# Reading side chains at a nanobody–CcmE interface

The starting design is a nanobody (VHH) that rests its CDR2 loop against the cytochrome c-type biogenesis protein CcmE from Myxococcota. All structures and binding outcomes here come from computation, not from measurement.

Target sequence: MVLAAVAFLVFSSPDEGVLEYVYVDKVVASPDDYGEREFKVHGNVVEDSLRQDEAGDYHFVIEYKGKRLKVVYTDLLPDTFMEGGEVVMTGRLKDGDTLHSKEMTAKCPSKYEEEPGAPAKQS

Starting nanobody: QLQLVESGGGLVQAGGSMRLSCAASGFTFNPLMGWHRQAPGKQRELVAKINLRFTKYDDSVKGRFTISRDNTKNTVYLQMNSLKVEDTAVYYCAADDLGDYGEETYWGQGTQVTVSS

Computed backbone of the complex, before any changes:
Amino acid sequence: MVLAAVAFLVFSSPDEGVLEYVYVDKVVASPDDYGEREFKVHGNVVEDSLRQDEAGDYHFVIEYKGKRLKVVYTDLLPDTFMEGGEVVMTGRLKDGDTLHSKEMTAKCPSKYEEEPGAPAKQS
Amino acid sequence: QLQLVESGGGLVQAGGSMRLSCAASGFTFNPLMGWHRQAPGKQRELVAKINLRFTKYDDSVKGRFTISRDNTKNTVYLQMNSLKVEDTAVYYCAADDLGDYGEETYWGQGTQVTVSS
């Protein structure tokens, strides 16, 4: 039953296949293993690392267990994106050291959730 | 009654600048907003979009156009610099009531932008 349920979940995904899911430290340890394919990578956004370049693309750094990976993000960041927050990025490595991505899942950091009532209208 | 009203279009020489505005009314939440354009004989295409905090631009306008919003006025702006003849189009403001999926997109009536050489 468990094996059949796991196989069902894998094969019923609408994607062309299940993308490999790893943490930042594994990617950084063996970047050549990822350099030609799309994968999912989990990490935390480094504080004060977010900037937008002249082309309007976003740059930031994600980390896990002290290892860091640079990201270039070329789509709209979700409103839940926060420096210090958890993200799962979908993308490909370029030049062996930079993740190029246009898809992510972002969670609010726990410290932000401890400030209820923060107005969404502040700019 | 959800409404989007564009303003600011007109005639401008190539290399010039122009700012479009879009005032939104009737929305309960601050929606995902954006600008699209349609040149004669072409399909409508995305120019730029903005949620509460972040932006995205089409490649053809990166570095030249800037989208911004004033949530206190529920208004979105498009600053267009270094205009080219290819930017000639009707510019439409768009809003998505829930900021996802695009099936609830609302459109303004459009404002003409004409760039002369």

Numbering runs sequentially along each chain, without an antibody scheme. Binder residues K49 and N51 through F54 lie along the target loop spanning L76 to F81, with binder K56 beside target D75. Binder T55, Y57 and K62 meet a neighbouring target stretch, Q52 to Y58. Every substitution below is in the binder.

## 1. F54→L

Q: Can leucine stand in for this CDR2 phenylalanine?

A: Predicted binding is greatly reduced. F54 nestles against target Y58, L77, P78 and F81, whereas the leucine variant finds no reliable pose. Leucine is also hydrophobic, but probably cannot cover this patch as the broad ring does.

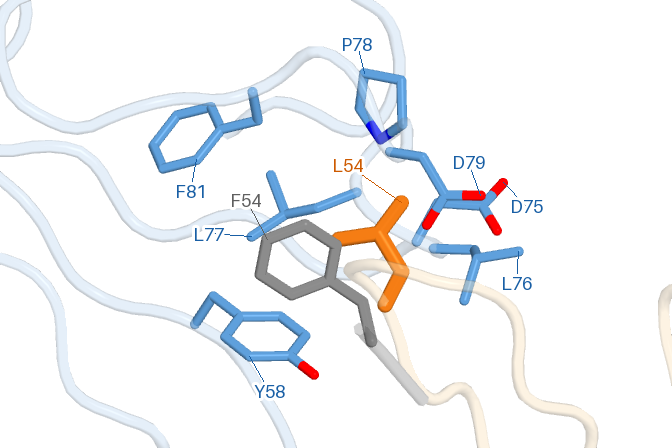
F54→L overlaid on the baseline pose near target Y58, L77, P78 and F81, with the old side chain gray, the new one orange and target residues blue. These views use one predicted model apiece and draw its polar contacts as dashes; a bond that most other predictions lack is treated as absent in the text.

## 2. N51→L

Q: What happens when this CDR2 asparagine becomes leucine?

A: The variant is predicted to bind far worse. N51 touches target L76 and hydrogen-bonds to target D79 and the L77 backbone. Leucine's similarly sized side chain cannot form these bonds, which may explain why no convincing pose emerges.

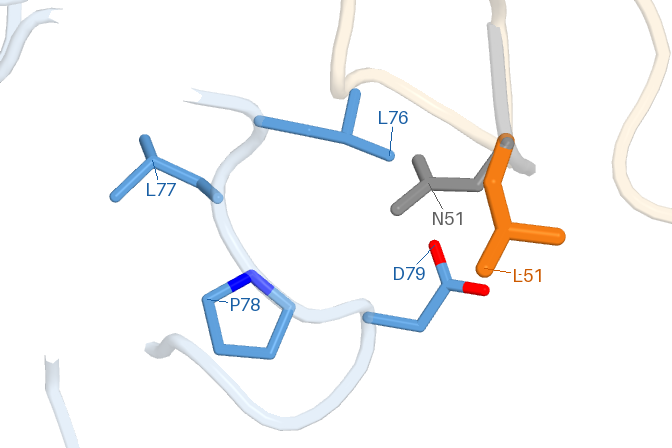
N51→L on the baseline pose, beside target L76, L77 and D79.

## 3. L32→V

Q: How does shortening a CDR1 leucine to valine play out?

A: Predicted binding is improved, and this variant becomes the baseline. Leucine only grazes target L76, while valine settles against it. Binder K49 gains a salt bridge to target D75, and binder R53 now presses on target D79. Binder K56 trades its own D75 bridge for a hydrogen bond to the target T74 backbone. The compact valine may let CDR2 seat more snugly.

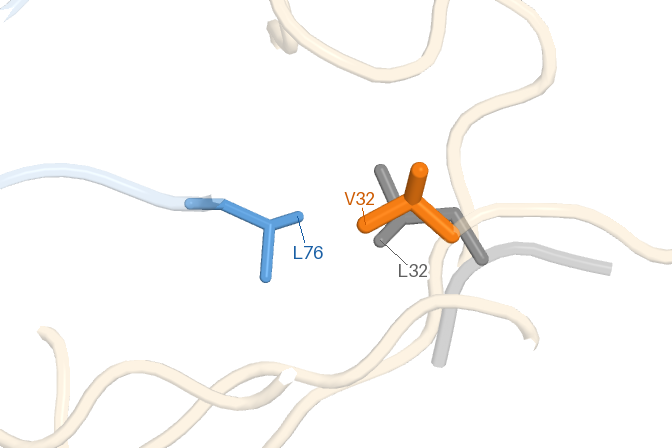
L32→V next to target L76.

## 4. F54→I

Q: Does isoleucine suit position 54?

A: Predicted binding drops sharply. The ring's contacts with target Y58, L77, P78 and F81 give way to an uncertain placement. A branched aliphatic group seems a poor match for a site that accommodates a flat ring.

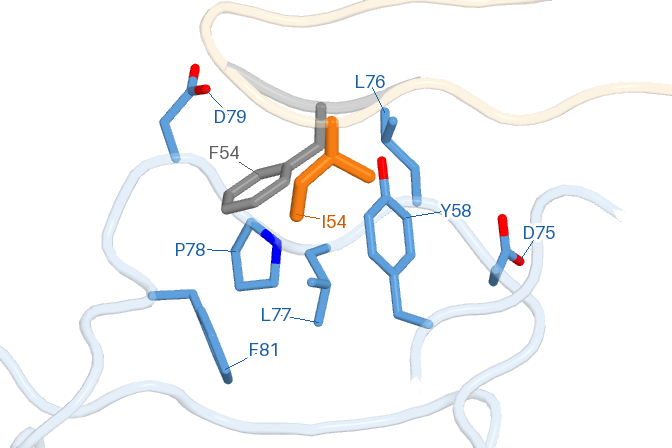
F54→I on the baseline pose, among target Y58, L77, P78 and F81.

## 5. N51→D

Q: What if the amide at position 51 becomes a carboxylate?

A: Predicted binding is strongly reduced, with no dependable pose. Aspartate keeps asparagine's shape but cannot donate hydrogen bonds to the target L77 backbone or D79. Its charge would probably also repel D79.

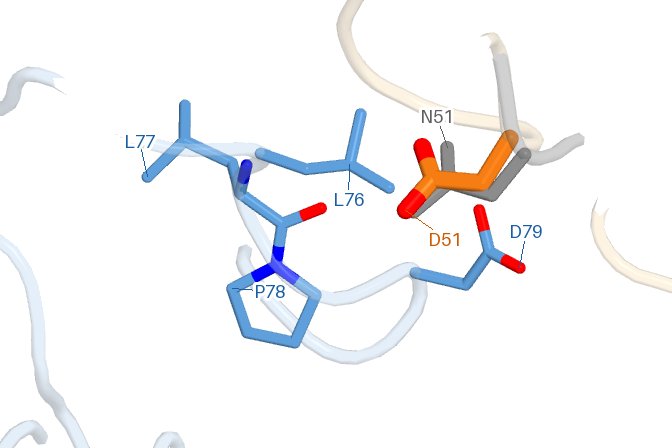
N51→D on the baseline pose, facing target L77 and D79.

## 6. N51→K

Q: How does a positively charged lysine fare at position 51?

A: It is predicted to bind much worse, and cannot be placed confidently. Lysine could in principle pair with target D79, but is probably too long to reproduce asparagine's close bonds to both that residue and the L77 backbone.

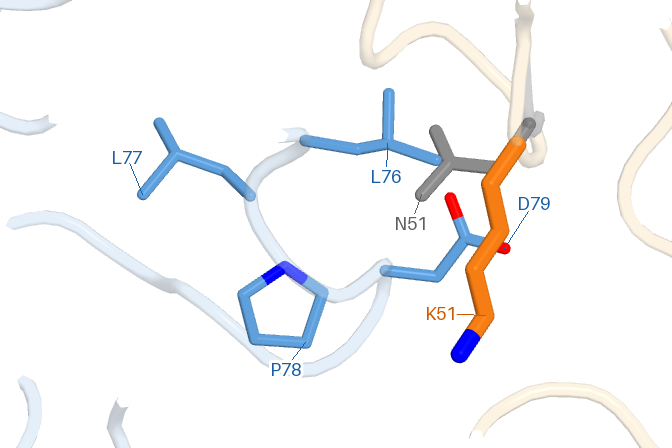
N51→K on the baseline pose, alongside target L76 through D79.

## 7. Y101→D

Q: What follows from replacing a CDR3 tyrosine with aspartate?

A: The variant is predicted to bind better, so D101 joins V32 in the baseline. Neither the aromatic ring nor the small acid touches the target consistently, so the contacts do not explain the gain.

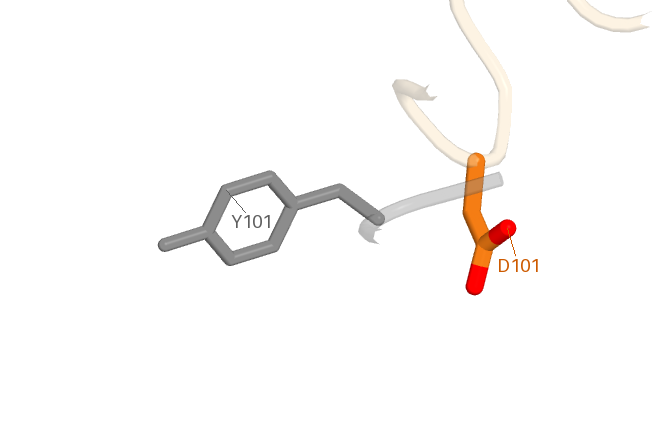
Y101→D with the old binder overlaid on the new pose and no target residue near enough to draw.

## 8. N51→D

Q: With D101 in place, how does aspartate do at position 51?

A: Predicted binding is again greatly reduced. Baseline N51 still bonds to target L77 and D79, while the variant has no settled pose. The CDR3 substitution apparently cannot offset the missing donor.

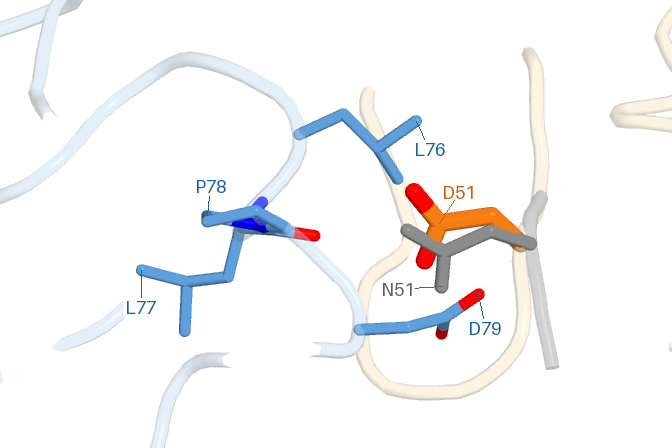
N51→D overlaid near target L76, L77, P78 and D79.

## 9. Y57→P

Q: What does proline do in place of this CDR2 tyrosine?

A: Predicted binding is improved, and P57 enters the baseline. Both residues lean on target G56, but their neighbours rearrange. Binder T55 gains a backbone hydrogen bond to target Q52 and loses its side-chain bond to target Y58. Binder K56 now touches target G56 and takes over the salt bridge to target D57 from binder K62. Proline restricts the backbone and may favor this arrangement.

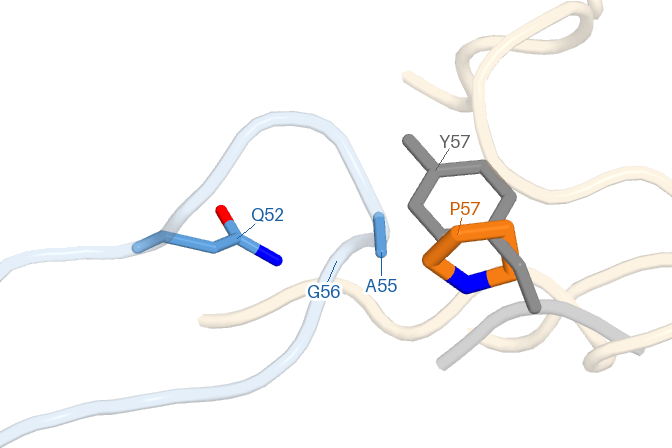
Y57→P with the old binder overlaid on the new pose, near target Q52, A55 and G56.

## 10. N51→K

Q: Does lysine fit position 51 now that P57 is present?

A: Predicted binding falls steeply, leaving no trustworthy pose. N51 keeps the same bonds to target L77 and D79 in this baseline, so lysine probably faces the same mismatch in length.

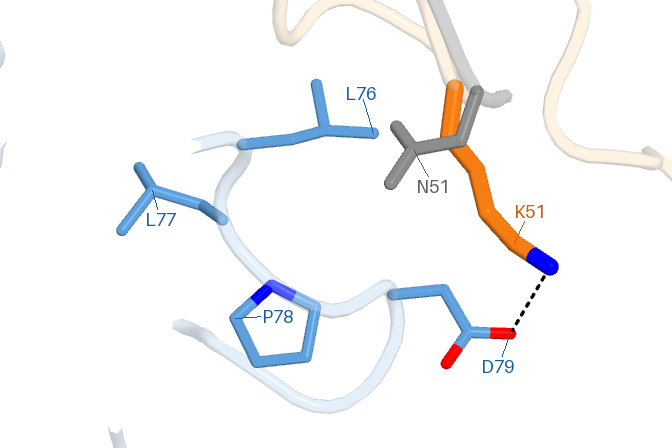
N51→K beside target L76, L77, P78 and D79.

## 11. F54→V

Q: What is the effect of valine at position 54?

A: The variant is predicted to bind far worse, and its placement is unresolved. Valine offers much less surface than phenylalanine to target Y58, L77, P78 and F81. Together with leucine and isoleucine, it suggests that hydrophobicity alone is insufficient here.

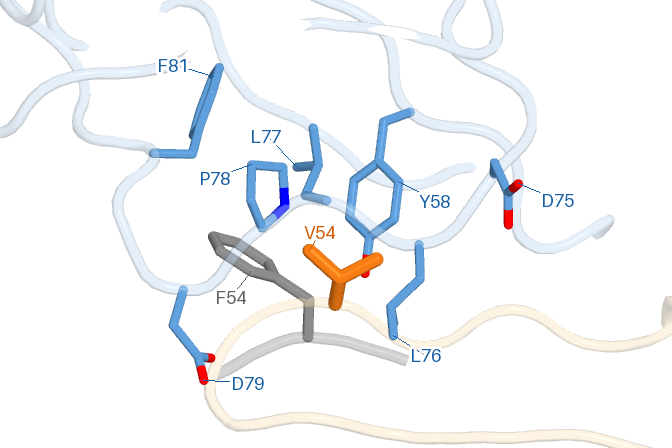
F54→V on the baseline pose, near target Y58, L77, P78 and F81.

## 12. D100→S

Q: Does exchanging this CDR3 aspartate for serine matter?

A: Predicted binding is essentially unchanged, and the baseline keeps D100. Neither residue makes lasting contact with the target, consistent with the charge being dispensable.

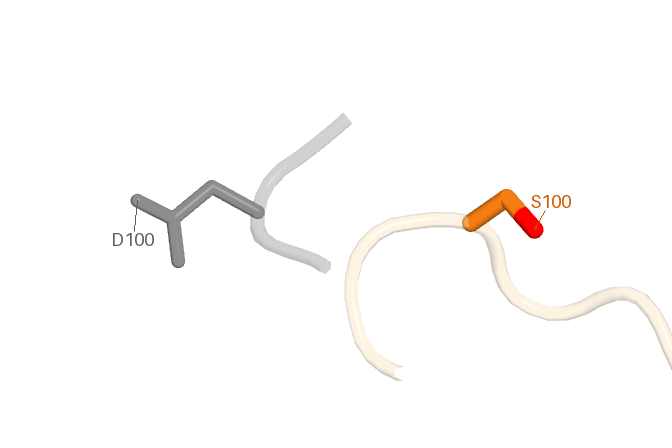
D100→S with the old binder overlaid on the new pose and no target residue within drawing range.

## 13. V32→Q

Q: How does a longer, polar glutamine behave at CDR1 position 32?

A: It is predicted to bind about equally well, so V32 stays. In this baseline valine only brushes target L76, while glutamine lies against it. Closer contact with L76 alone therefore seems insufficient for a gain.

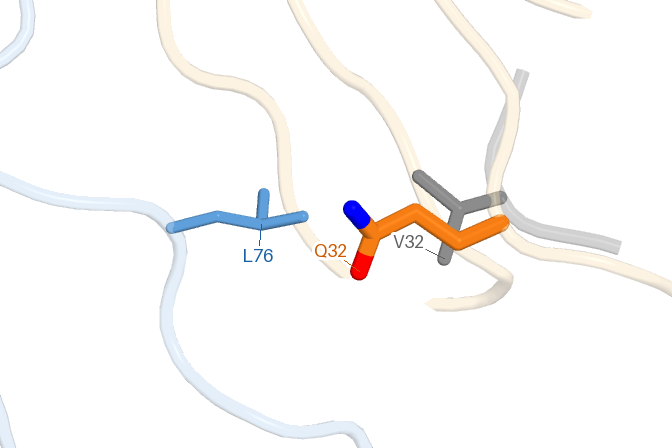
V32→Q alongside target L76.

## 14. K56→E

Q: What comes of reversing the charge at CDR2 position 56?

A: Predicted binding is severely reduced, and no credible pose remains. The lysine lies against target G56, T74, D75 and L76 and forms a salt bridge with target D57. Glutamate would put a negative charge near both aspartates, making repulsion a likely cause.

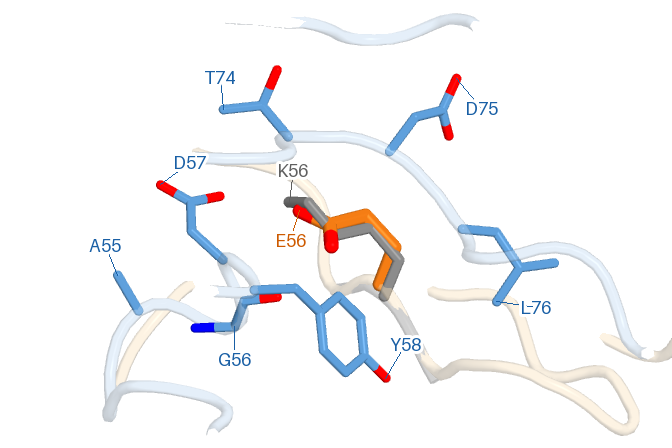
K56→E on the baseline pose, near target G56, D57, T74, D75 and L76.

## 15. R53→N

Q: Can asparagine take the place of this CDR2 arginine?

A: Predicted binding is reduced. Arginine rests on target D79 and hydrogen-bonds to the backbones of target D79 and F81. Asparagine loses these contacts and bonds to the D79 side chain, while its own backbone bond to D79 persists. Binder F54 gains contact with D79, apparently without making up the difference.

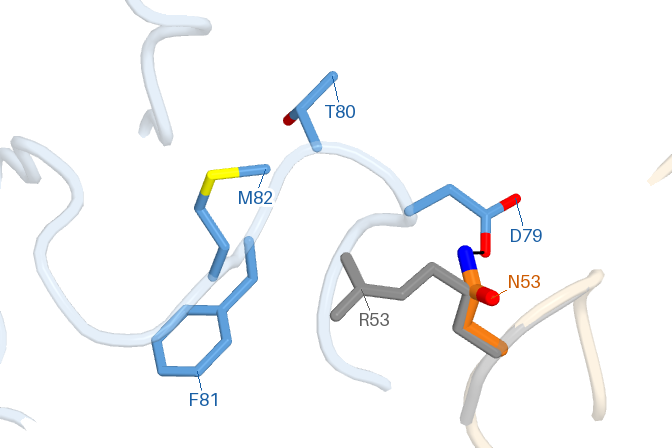
R53→N beside target D79, T80, F81 and M82.

## 16. R53→H

Q: What about histidine at position 53?

A: Predicted binding is roughly unchanged, and R53 remains in the baseline. Histidine bonds to target D79 as asparagine does, but also preserves arginine's packing against it. Arginine's bonds to the target backbone disappear, as does binder N51's bond to D79. The comparison suggests that covering D79 matters more than reaching target F81.

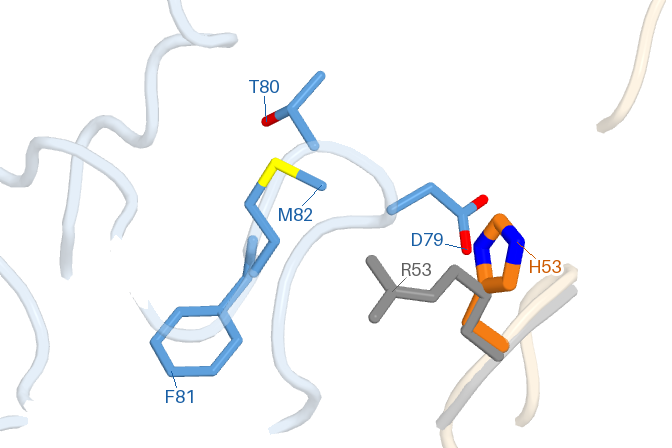
R53→H with target D79 through M82.

## 17. N51→D

Q: How does aspartate at position 51 fare alongside V32, P57 and D101?

A: Once more, the variant is predicted to bind far worse. Asparagine's bonds to target L77 and D79 give way to an undefined pose, suggesting a local chemical mismatch that persists across baselines.

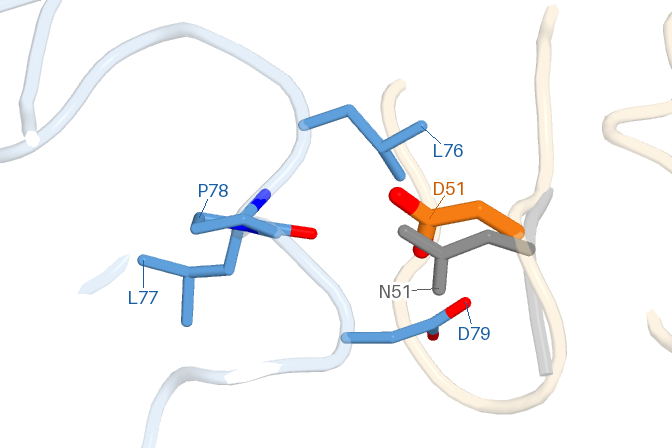
N51→D on the baseline pose, next to target L76 through D79.

## 18. K56→F

Q: What happens with an aromatic phenylalanine at position 56?

A: Predicted binding is greatly reduced. The ring still touches target G56, T74, D75 and L76, but the salt bridge to target D57 is gone and the pose shifts. Binder framework residue D59 no longer sits near the like-charged D57, yet that relief appears too small to compensate.

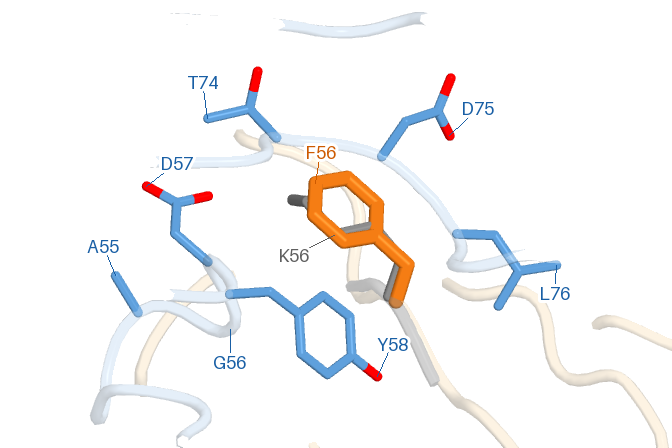
K56→F among target G56, D57, T74, D75 and L76.

## What this target wants from a binder

The best design carries L32→V, Y57→P and Y101→D. It is predicted to bind far better than the start, with a confidently modelled interface.

Final nanobody: QLQLVESGGGLVQAGGSMRLSCAASGFTFNPVMGWHRQAPGKQRELVAKINLRFTKPDDSVKGRFTISRDNTKNTVYLQMNSLKVEDTAVYYCAADDLGDDGEETYWGQGTQVTVSS

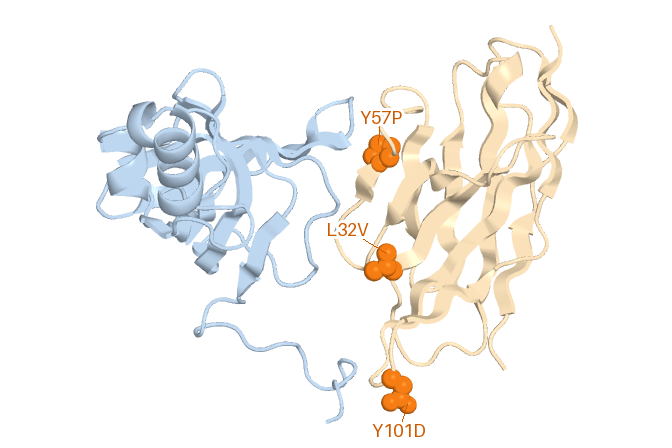
The whole final complex, with the target pale blue, the binder pale orange and the substituted side chains V32, P57 and D101 as orange spheres.

The predictions favor an interface carried by CDR2. Binder position 51 suits a compact, neutral amide that bonds to the target L77 backbone and D79. Position 54 suits a broad aromatic ring against target Y58, L77, P78 and F81, and position 56 a long, positive side chain between target D57 and D75. At position 53, either arginine or histidine can cover target D79.

Around this core, predicted binding benefits from proline at binder position 57, valine or glutamine at 32 and, for reasons the contacts leave open, aspartate at 101. The predictions argue against aliphatic replacements for F54, leucine or charged residues in place of N51, asparagine at 53, and giving up the positive charge of K56.